Q: The target is an endonuclease from Candidatus Berkelbacteria, possibly a single domain of it.

Target sequence: MAYIIYVLKSERNGNLYIGFTSDLQRRVNEHNLGQNKSTKAFRPYKIVYTKIAYSRKEARIIEKKLKSGYLRDQLKKLK

Starting antibody Fv: VH: QVQLKESGPGLVQPSQTLSLTCTVSGFSLTNTIDNWVRQATGRGLEWMGGVFLVGDALYNSALKSRLTITRDTSKSQVFLKMHSLQSEDTATYYCARFIFITAGQESRMDAWGQGTTVTVSS VL: DIQMTQSPASLSASLGETVTIECRASEDIRKYLAWYQQKPGKSPQLLIYNANNLETGVPSRFSGSGSGTQYSLKINSLQSEDVASYFCQHYGRFPWTFGGGTKLELK

Computed backbone of the complex, before any changes:
């Protein structure tokens, strides 16, 4: 099963949210409909980066790497 | 107006590598996937894969082992490379753009190129 | 992968008739479903997205319905320019897949 690691950027303040899902369309809609506590206050969000993993374990490893200081700083520069 | 145009060879030999280019013009949205879809004569549409502006390409499982989709953002181009061509790969190849529109329910594949026909000779 | 089963494969109808094309998904696709029209020699064009939303510029005689795993495209008052192949497509979880198509012809 493919998992999509995704990075959202707030159009209001530029904050990032990093997660992963097997259903990207549904998950992004949930964020922008205010159904996620972490992202609700600074909606709407846009997708600025994706990565593919073929197991949940691999997806979690990649998610943790993207949340690191260096990679997180590079992701903040994406428009 | 967003426009997509495919270009590449019309005739290729078996076992060779296909290289196609999709040139996109108009304003680019950050919430898009640029896709490749093919259609063999008398058959249905097959999603081959797609690529975000920044990020990995997504692939059809059956094609993943021989397919690479890349992008050159400076030229507004998306590329398809597929090696080990066989006669079954004879098709019209389309590029198409999927947009993720914020605030929910309007995400869709709203723009298609005119297609380019590729024949794999025997 | 999510399989899309489309029926009928071909269809003949007269001008002014109402036709219905069916599309079934192998699992719930949550209305993430599109319908495309492909006229002979042309590329596909979007008709309907999110199961029942009409794309701008598409005549109102086209409509979509359904939820879960079962979806339909309806063409009221068939016109000669509606001669085409029609495809459903899900755009839920990857990979994306199309239905096998329906070729619509005039009697």
């Amino acid at each position: 099963m493919a998992y999509i690691i995704y990075v959202l950027k707030s159009e209001r303040n530029g904050n990032l949210y990093i997660g992963f899902t097997s259903d990207l369309q549904r998950r992004v809609n949930e964020h922008n409909l205010g159904q996620n506590k972490s992202t609700k206050a600074f909606r709407p969000y846009k997708i600025v980066y994706t990565k593919i993993a073929y197991s949940r374990k691999e997806a979690r490893i990649i998610e943790k790497k993207l949340k690191s200081g260096y990679l997180r700083d590079q992701l903040k520069k994406l428009k | 107006q967003v426009q997509l145009k495919e270009s590449g060879p019309g005739l290729v030999q078996p076992s060779q590598t296909l290289s196609l280019t999709c040139t996109v013009s108009g304003f680019s949205l950050t919430n898009t996937i640029d896709n490749w879809v093919r259609q063999a004569t008398g058959r249905g549409l097959e999603w081959m894969g797609g690529v975000f502006l920044v990020g990995d390409a997504l692939y059809n499982s059956a094609l993943k082992s021989r397919l690479t989709i890349t992008r050159d953002t400076s030229k507004s181009q998306v590329f398809l490379k597929m090696h080990s061509l066989q006669s079954e790969d004879t098709a019209t190849y389309y590029c198409a753009r999927f947009i993720f529109i914020t605030a929910g329910q309007e995400s869709r594949m709203d723009a298609w190129g005119q297609g380019t026909t590729v024949t794999v000779s025997s | 992968d999510i399989q899309m089963t489309q029926s009928p494969a071909s269809l003949s109808a007269s001008l002014g008739e109402t036709v219905t094309i069916e599309c079934r998904a192998s699992e719930d696709i949550r209305k993430y479903l599109a319908w495309y029209q492909q006229k002979p020699g042309k590329s596909p064009q979007l008709l309907i997205y999110n199961a029942n939303n009409l794309e701008t510029g598409v005549p109102s005689r086209f409509s979509g319905s359904g939820s879960g795993t079962q979806y339909s495209l309806k063409i009221n008052s068939l016109q000669s320019e509606d001669v085409a192949s029609y495809f459903c497509q899900h755009y839920g979880r990857f990979p994306w897949t199309f239905g096998g198509g329906t070729k619509l012809e005039l009697k």

A: All structures and outcomes discussed here are computed predictions, plausible but not verified by measurement.

Q: I number each chain sequentially, with H: and L: for the antibody's heavy and light chains and no prefix for the target. What does H:D56N do?

A: The modelled interaction gets weaker, so the starting design remains the parent sequence, the one on which new substitutions are made. In CDR-H2, H:D56 lies against K51 and I52, forming a salt bridge to K51 and a hydrogen bond to the I52 backbone. Asparagine has a similar shape but no charge, so losing the salt bridge is a likely cause, although the variant cannot be placed reliably.

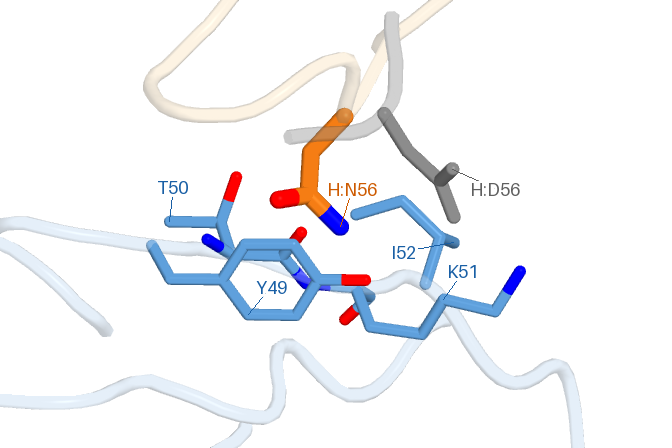
H:D56N overlaid on the parent's pose near target K51 and I52, with the old side chain gray, the new one orange and target residues blue. Only one of the repeated predictions is pictured each time, with dashes for its possible hydrogen bonds; the text follows the consensus of the predictions, so the two can differ.

Q: How does H:T102V fare?

A: It comes out behind in the prediction and is dropped. H:T102, in CDR-H3, rests against P44. Valine replaces its hydroxyl with a methyl, which may suit the nearby polar groups less well, but the variant's contacts are too uncertain to confirm that.

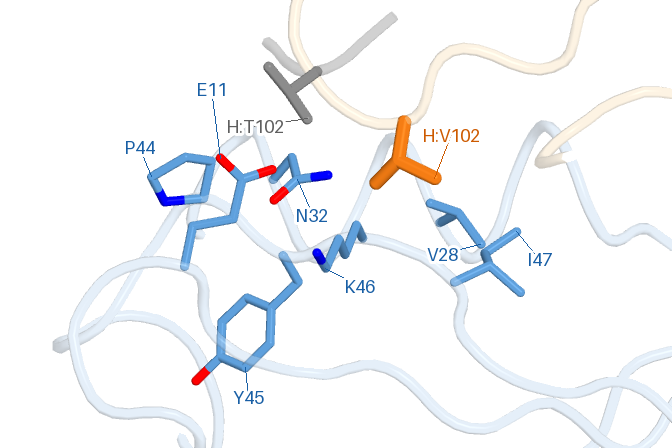
H:T102V beside target P44, Y45, K46 and I47.

Q: And H:G104N, in the same loop?

A: Computed binding goes up, and H:G104N enters the parent sequence. Neither residue touches the target steadily. Elsewhere, H:F52 trades I47 for I4, H:L53 picks up I47, and H:N31 loses both its contact with K46 and its hydrogen bond to the I47 backbone. Replacing a flexible glycine may change how the loop settles, but no direct contact explains the gain.

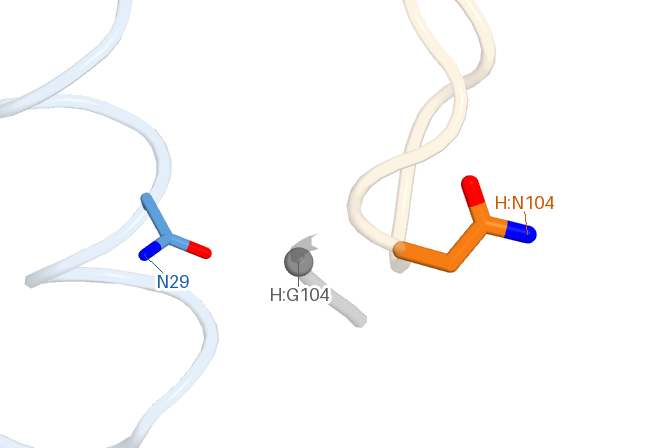
H:G104N with target N29.

Q: What happens with H:F100P?

A: Predicted binding goes down, so phenylalanine stays. This CDR-H3 ring covers the hydrophobic L24 and I47. No dependable arrangement emerges for the proline variant. Proline is shorter and constrains the backbone, so it probably gives up that packing and may distort the loop.

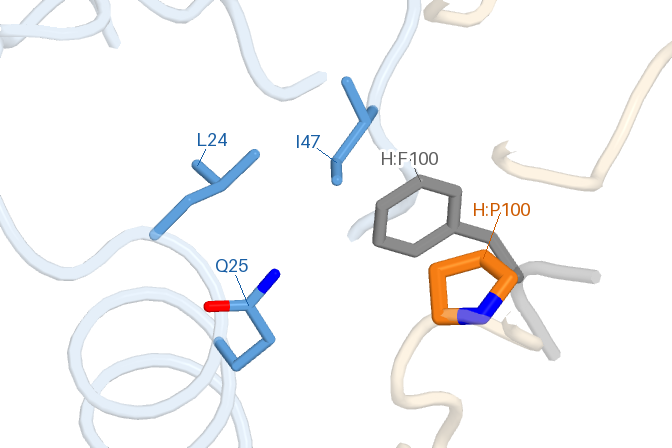
H:F100P near target L24, Q25 and I47.

Q: What about H:F98H?

A: The prediction is about level, and the parent sequence is retained. H:F98 in CDR-H3 leans on Q25, whereas histidine hydrogen-bonds to it. H:V54 gains a backbone-to-backbone hydrogen bond with T50, H:F100 reaches Q25, and contact with I4 passes from H:F52 to H:L58. The target's glutamine seems to accept either a nonpolar ring or a polar partner.

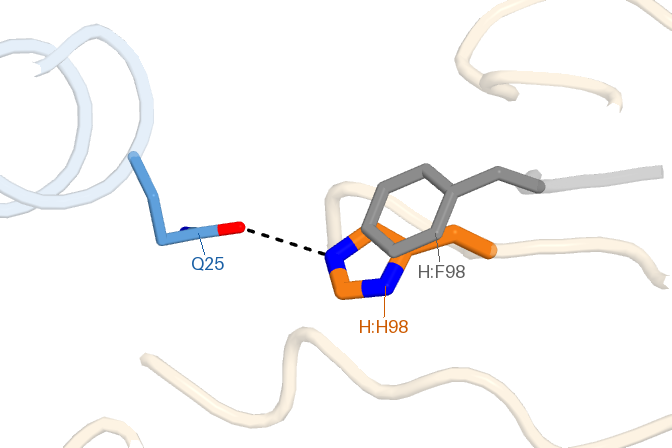
H:F98H next to target Q25.

Q: What is the result for H:S107T?

A: The modelled interaction gets much weaker, and serine is kept. H:S107, in CDR-H3, only grazes Q25 in the parent sequence, and the variant has no trustworthy placement. So light a contact does not explain so large a loss. Threonine's extra methyl may crowd the loop or alter its shape.

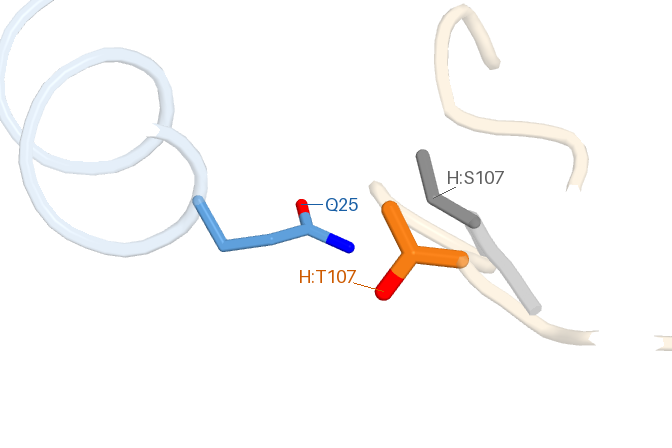
H:S107T overlaid on the parent's pose beside target Q25.

Q: How does the pair H:L53D+L:G92L do?

A: Computed binding hardly moves, and neither substitution is carried forward. In CDR-H2, H:L53 touches I47, while aspartate finds no lasting contact. In CDR-L3, leucine settles against D23, which L:G92 only brushes. H:N31 and H:V54 gain contact with I47, the former also bonding to its backbone, while H:D56 loses its packing against I52 and H:A103 leaves P44. Gains and losses may cancel, but the separate effects are unknown.

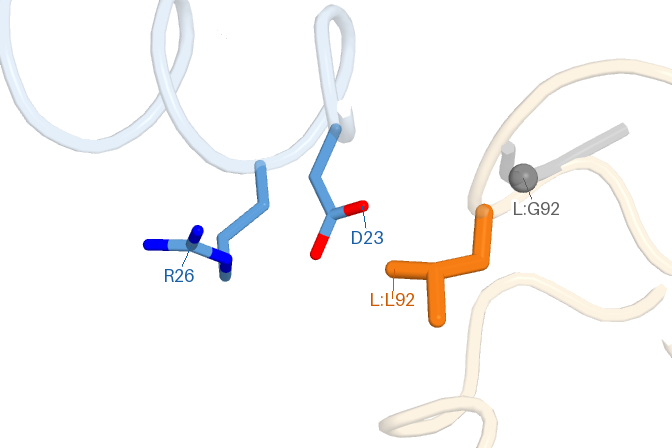
L:G92L near target D23 and R26.

Q: And H:T102Y+L:R30Y?

A: This pair comes out far ahead in the prediction, and both join the parent sequence. H:T102 only skims Y45, K46 and I47 at this stage. Tyrosine lies against these residues and V28, and hydrogen-bonds to the I47 backbone. In CDR-L1, L:R30 holds a positive charge close to the positive R26, and tyrosine keeps that contact without the charge. Meanwhile H:F100 loses L24 and H:A103 loses P44. Fuller packing and relief of repulsion are both plausible causes, and this trial cannot divide the credit.

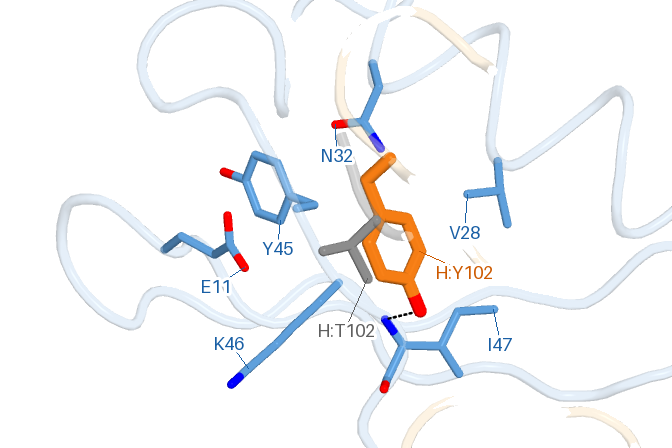
H:T102Y among target V28, Y45, K46 and I47.

Q: What does H:L58R do?

A: Computed binding drops sharply, so the substitution is discarded. H:L58, in CDR-H2, sits against I52, and the arginine variant's position on the target is unresolved. A long, charged side chain is probably hard to accommodate beside this largely hydrophobic patch.

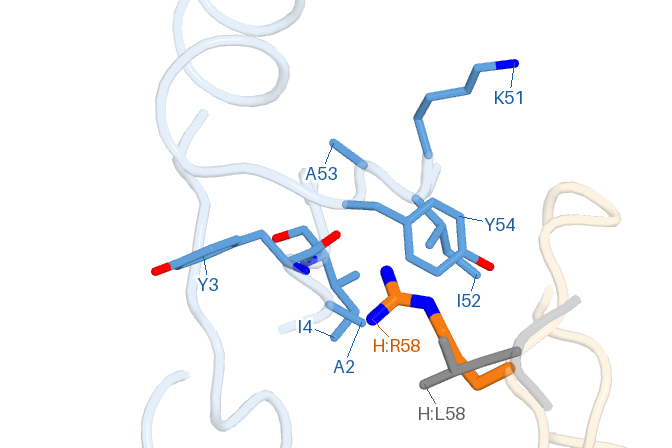
H:L58R overlaid on the parent's pose near target A2, I4, I52 and Y54.

Q: What comes of L:Y30H?

A: It roughly ties with the parent sequence in the prediction, and tyrosine remains. Histidine rests against R26 just as tyrosine does, though H:F98 loses touch with Q25. Either ring appears to be an acceptable neighbour for the arginine, perhaps because both are flat and mostly uncharged.

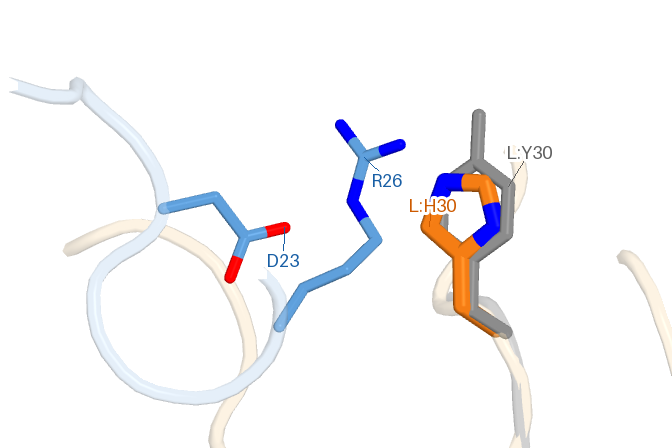
L:Y30H beside target D23 and R26.

Q: How about L:R93Y?

A: The modelled interaction is about as strong as before, so arginine stays. Both side chains contact D23 from CDR-L3. H:F100 regains L24, while H:F52 loses L24 and T50. The arginine shows no salt bridge to D23, which may be why its charge is dispensable.

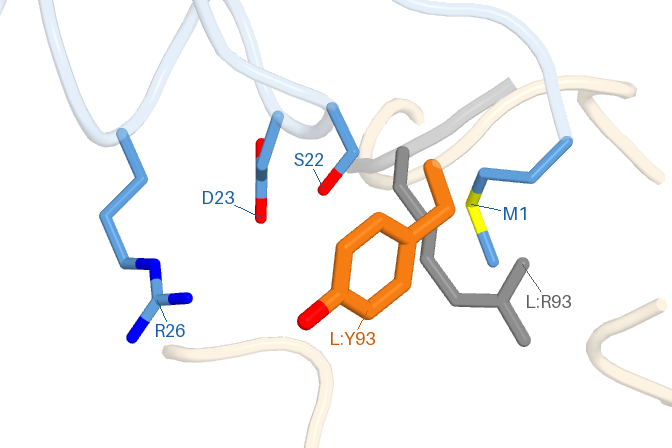
L:R93Y with target M1, S22, D23 and R26.

Q: What is the effect of H:L58I?

A: Predicted binding is essentially unchanged, and leucine is retained. Isoleucine preserves the contact with I52, while H:F98 comes away from Q25. Unlike arginine, it is compact and uncharged, and its different branching seems to matter little.

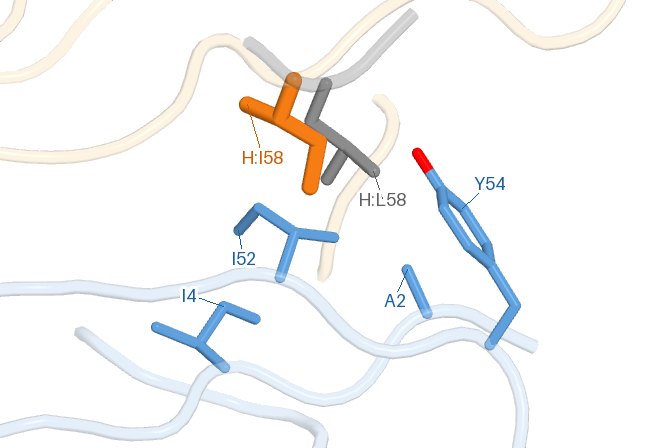
H:L58I near target A2, I4, I52 and Y54.

Q: And L:Y32Q?

A: It comes out even in the prediction and is not adopted. L:Y32, in CDR-L1, lies along Q25, R26 and N29 on a target helix and hydrogen-bonds to N29. Glutamine instead bonds to D23, and H:F100 regains L24. The new contacts may make up for those lost with the ring.

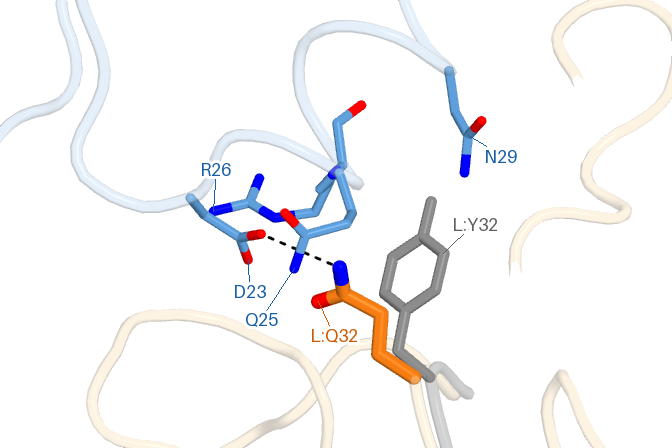
L:Y32Q with target D23, Q25, R26 and N29.

Q: What happens with H:I33L+L:Y30D?

A: The pair falls far behind in the prediction, and neither is kept. At H:33, in CDR-H1, neither isoleucine nor leucine has a stable target contact. L:D30 stays against R26 and adds a salt bridge to it, so the contacts do not explain the loss. H:I33L might disturb the support of the binding loops, or stripping water from the aspartate might cost more than the bridge returns. Neither substitution is tested alone.

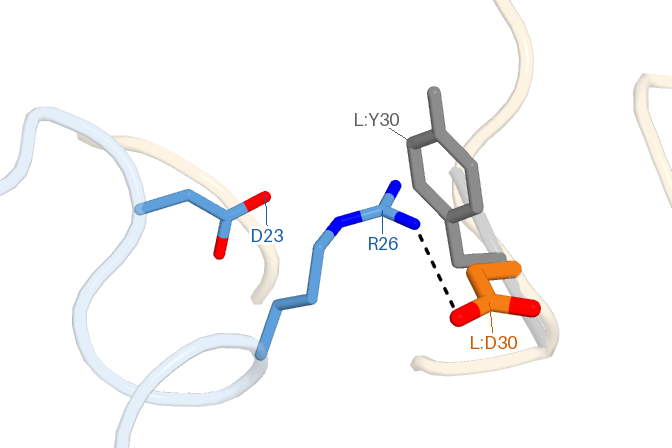
L:Y30D beside target D23 and R26.

Q: How does H:F100W fare?

A: The modelled interaction gets stronger, and tryptophan becomes part of the parent sequence. H:F100 touches only I47 at this point, whereas tryptophan spans L24, Q25 and I47, although H:F52 gives up L24. The larger ring probably fills the space between the target's helix and strand more fully. That also fits the loss seen with the much smaller proline.

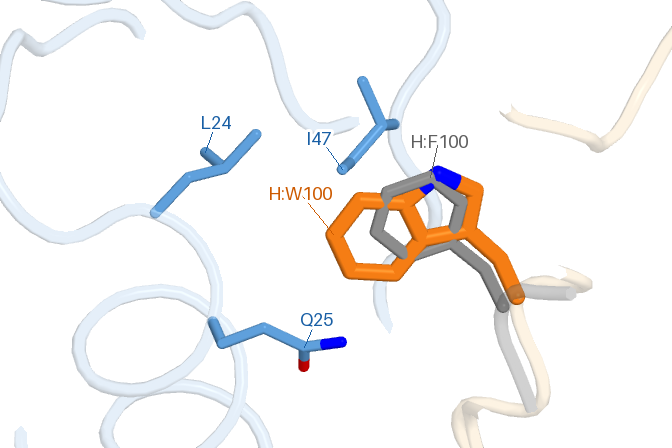
H:F100W against target L24, Q25 and I47.

Q: What about H:V54S?

A: Computed binding rises, and the substitution is carried forward. In CDR-H2, H:V54 contacts Y49. Serine keeps that contact, adds T50 and hydrogen-bonds to the T50 backbone. In addition, H:F52 regains L24, H:L53 meets T50 and the framework residue H:K64 meets Y54. A small polar residue probably suits the exposed backbone of this strand and lets the loop sit closer.

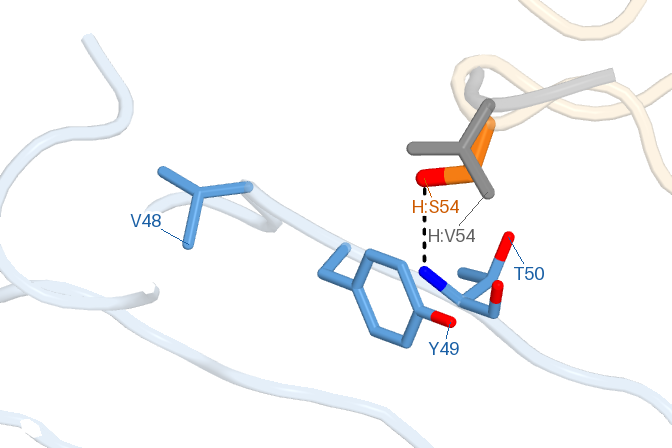
H:V54S alongside target V48, Y49 and T50.

Q: And H:L58T?

A: There is little difference in predicted binding, so leucine stays. H:L58 now nestles against A2, I4, I52 and Y54, while threonine makes only glancing contact with A2, I52 and Y54. Close hydrophobic packing here therefore seems optional, which suggests that arginine's penalty comes from its charge or length.

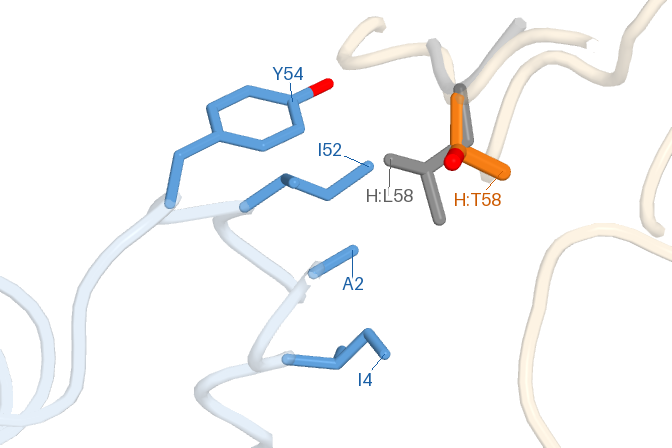
H:L58T near target A2, I4, I52 and Y54.

Q: Which design is the best overall?

A: It is the one carrying H:V54S+H:F100W+H:T102Y+H:G104N+L:R30Y. It comes out far ahead of the start in the prediction, and its interface is modelled with confidence.

Final sequence: VH: QVQLKESGPGLVQPSQTLSLTCTVSGFSLTNTIDNWVRQATGRGLEWMGGVFLSGDALYNSALKSRLTITRDTSKSQVFLKMHSLQSEDTATYYCARFIWIYANQESRMDAWGQGTTVTVSS VL: DIQMTQSPASLSASLGETVTIECRASEDIYKYLAWYQQKPGKSPQLLIYNANNLETGVPSRFSGSGSGTQYSLKINSLQSEDVASYFCQHYGRFPWTFGGGTKLELK

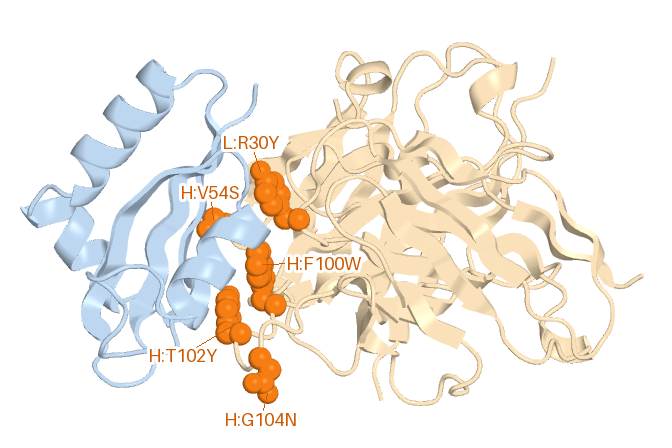
The whole final complex, with the target pale blue, the binder pale orange and side chains that differ from the start as orange spheres.

Q: What does this target want from a binder?

A: The predictions favor large aromatic side chains in CDR-H3, over the patch formed by L24, V28 and I47. Tryptophan at H:100 has direct support. Tyrosine at H:102 adds packing and a hydrogen bond to the target backbone, though its benefit is seen only together with L:R30Y. Asparagine is preferred to glycine at H:104, apparently for indirect reasons.

Along the target strand from I47 to I52, they favor a mixture of packing and polar contacts from CDR-H2. H:F52 and H:L53 supply hydrophobic surface, serine at H:54 bonds to the T50 backbone, and aspartate at H:56 pairs with K51 and bonds to the I52 backbone. H:58 accepts leucine, isoleucine or threonine, all compact and uncharged.

Facing R26, tyrosine and histidine do about equally well at L:30, and a salt bridge there is no guarantee of better computed binding. H:98, L:32 and L:93 each tolerate the alternative tried.

The predictions argue against asparagine at H:56, proline at H:100 and valine at H:102, and most strongly against arginine at H:58, threonine in place of H:S107 and the combination H:I33L+L:Y30D.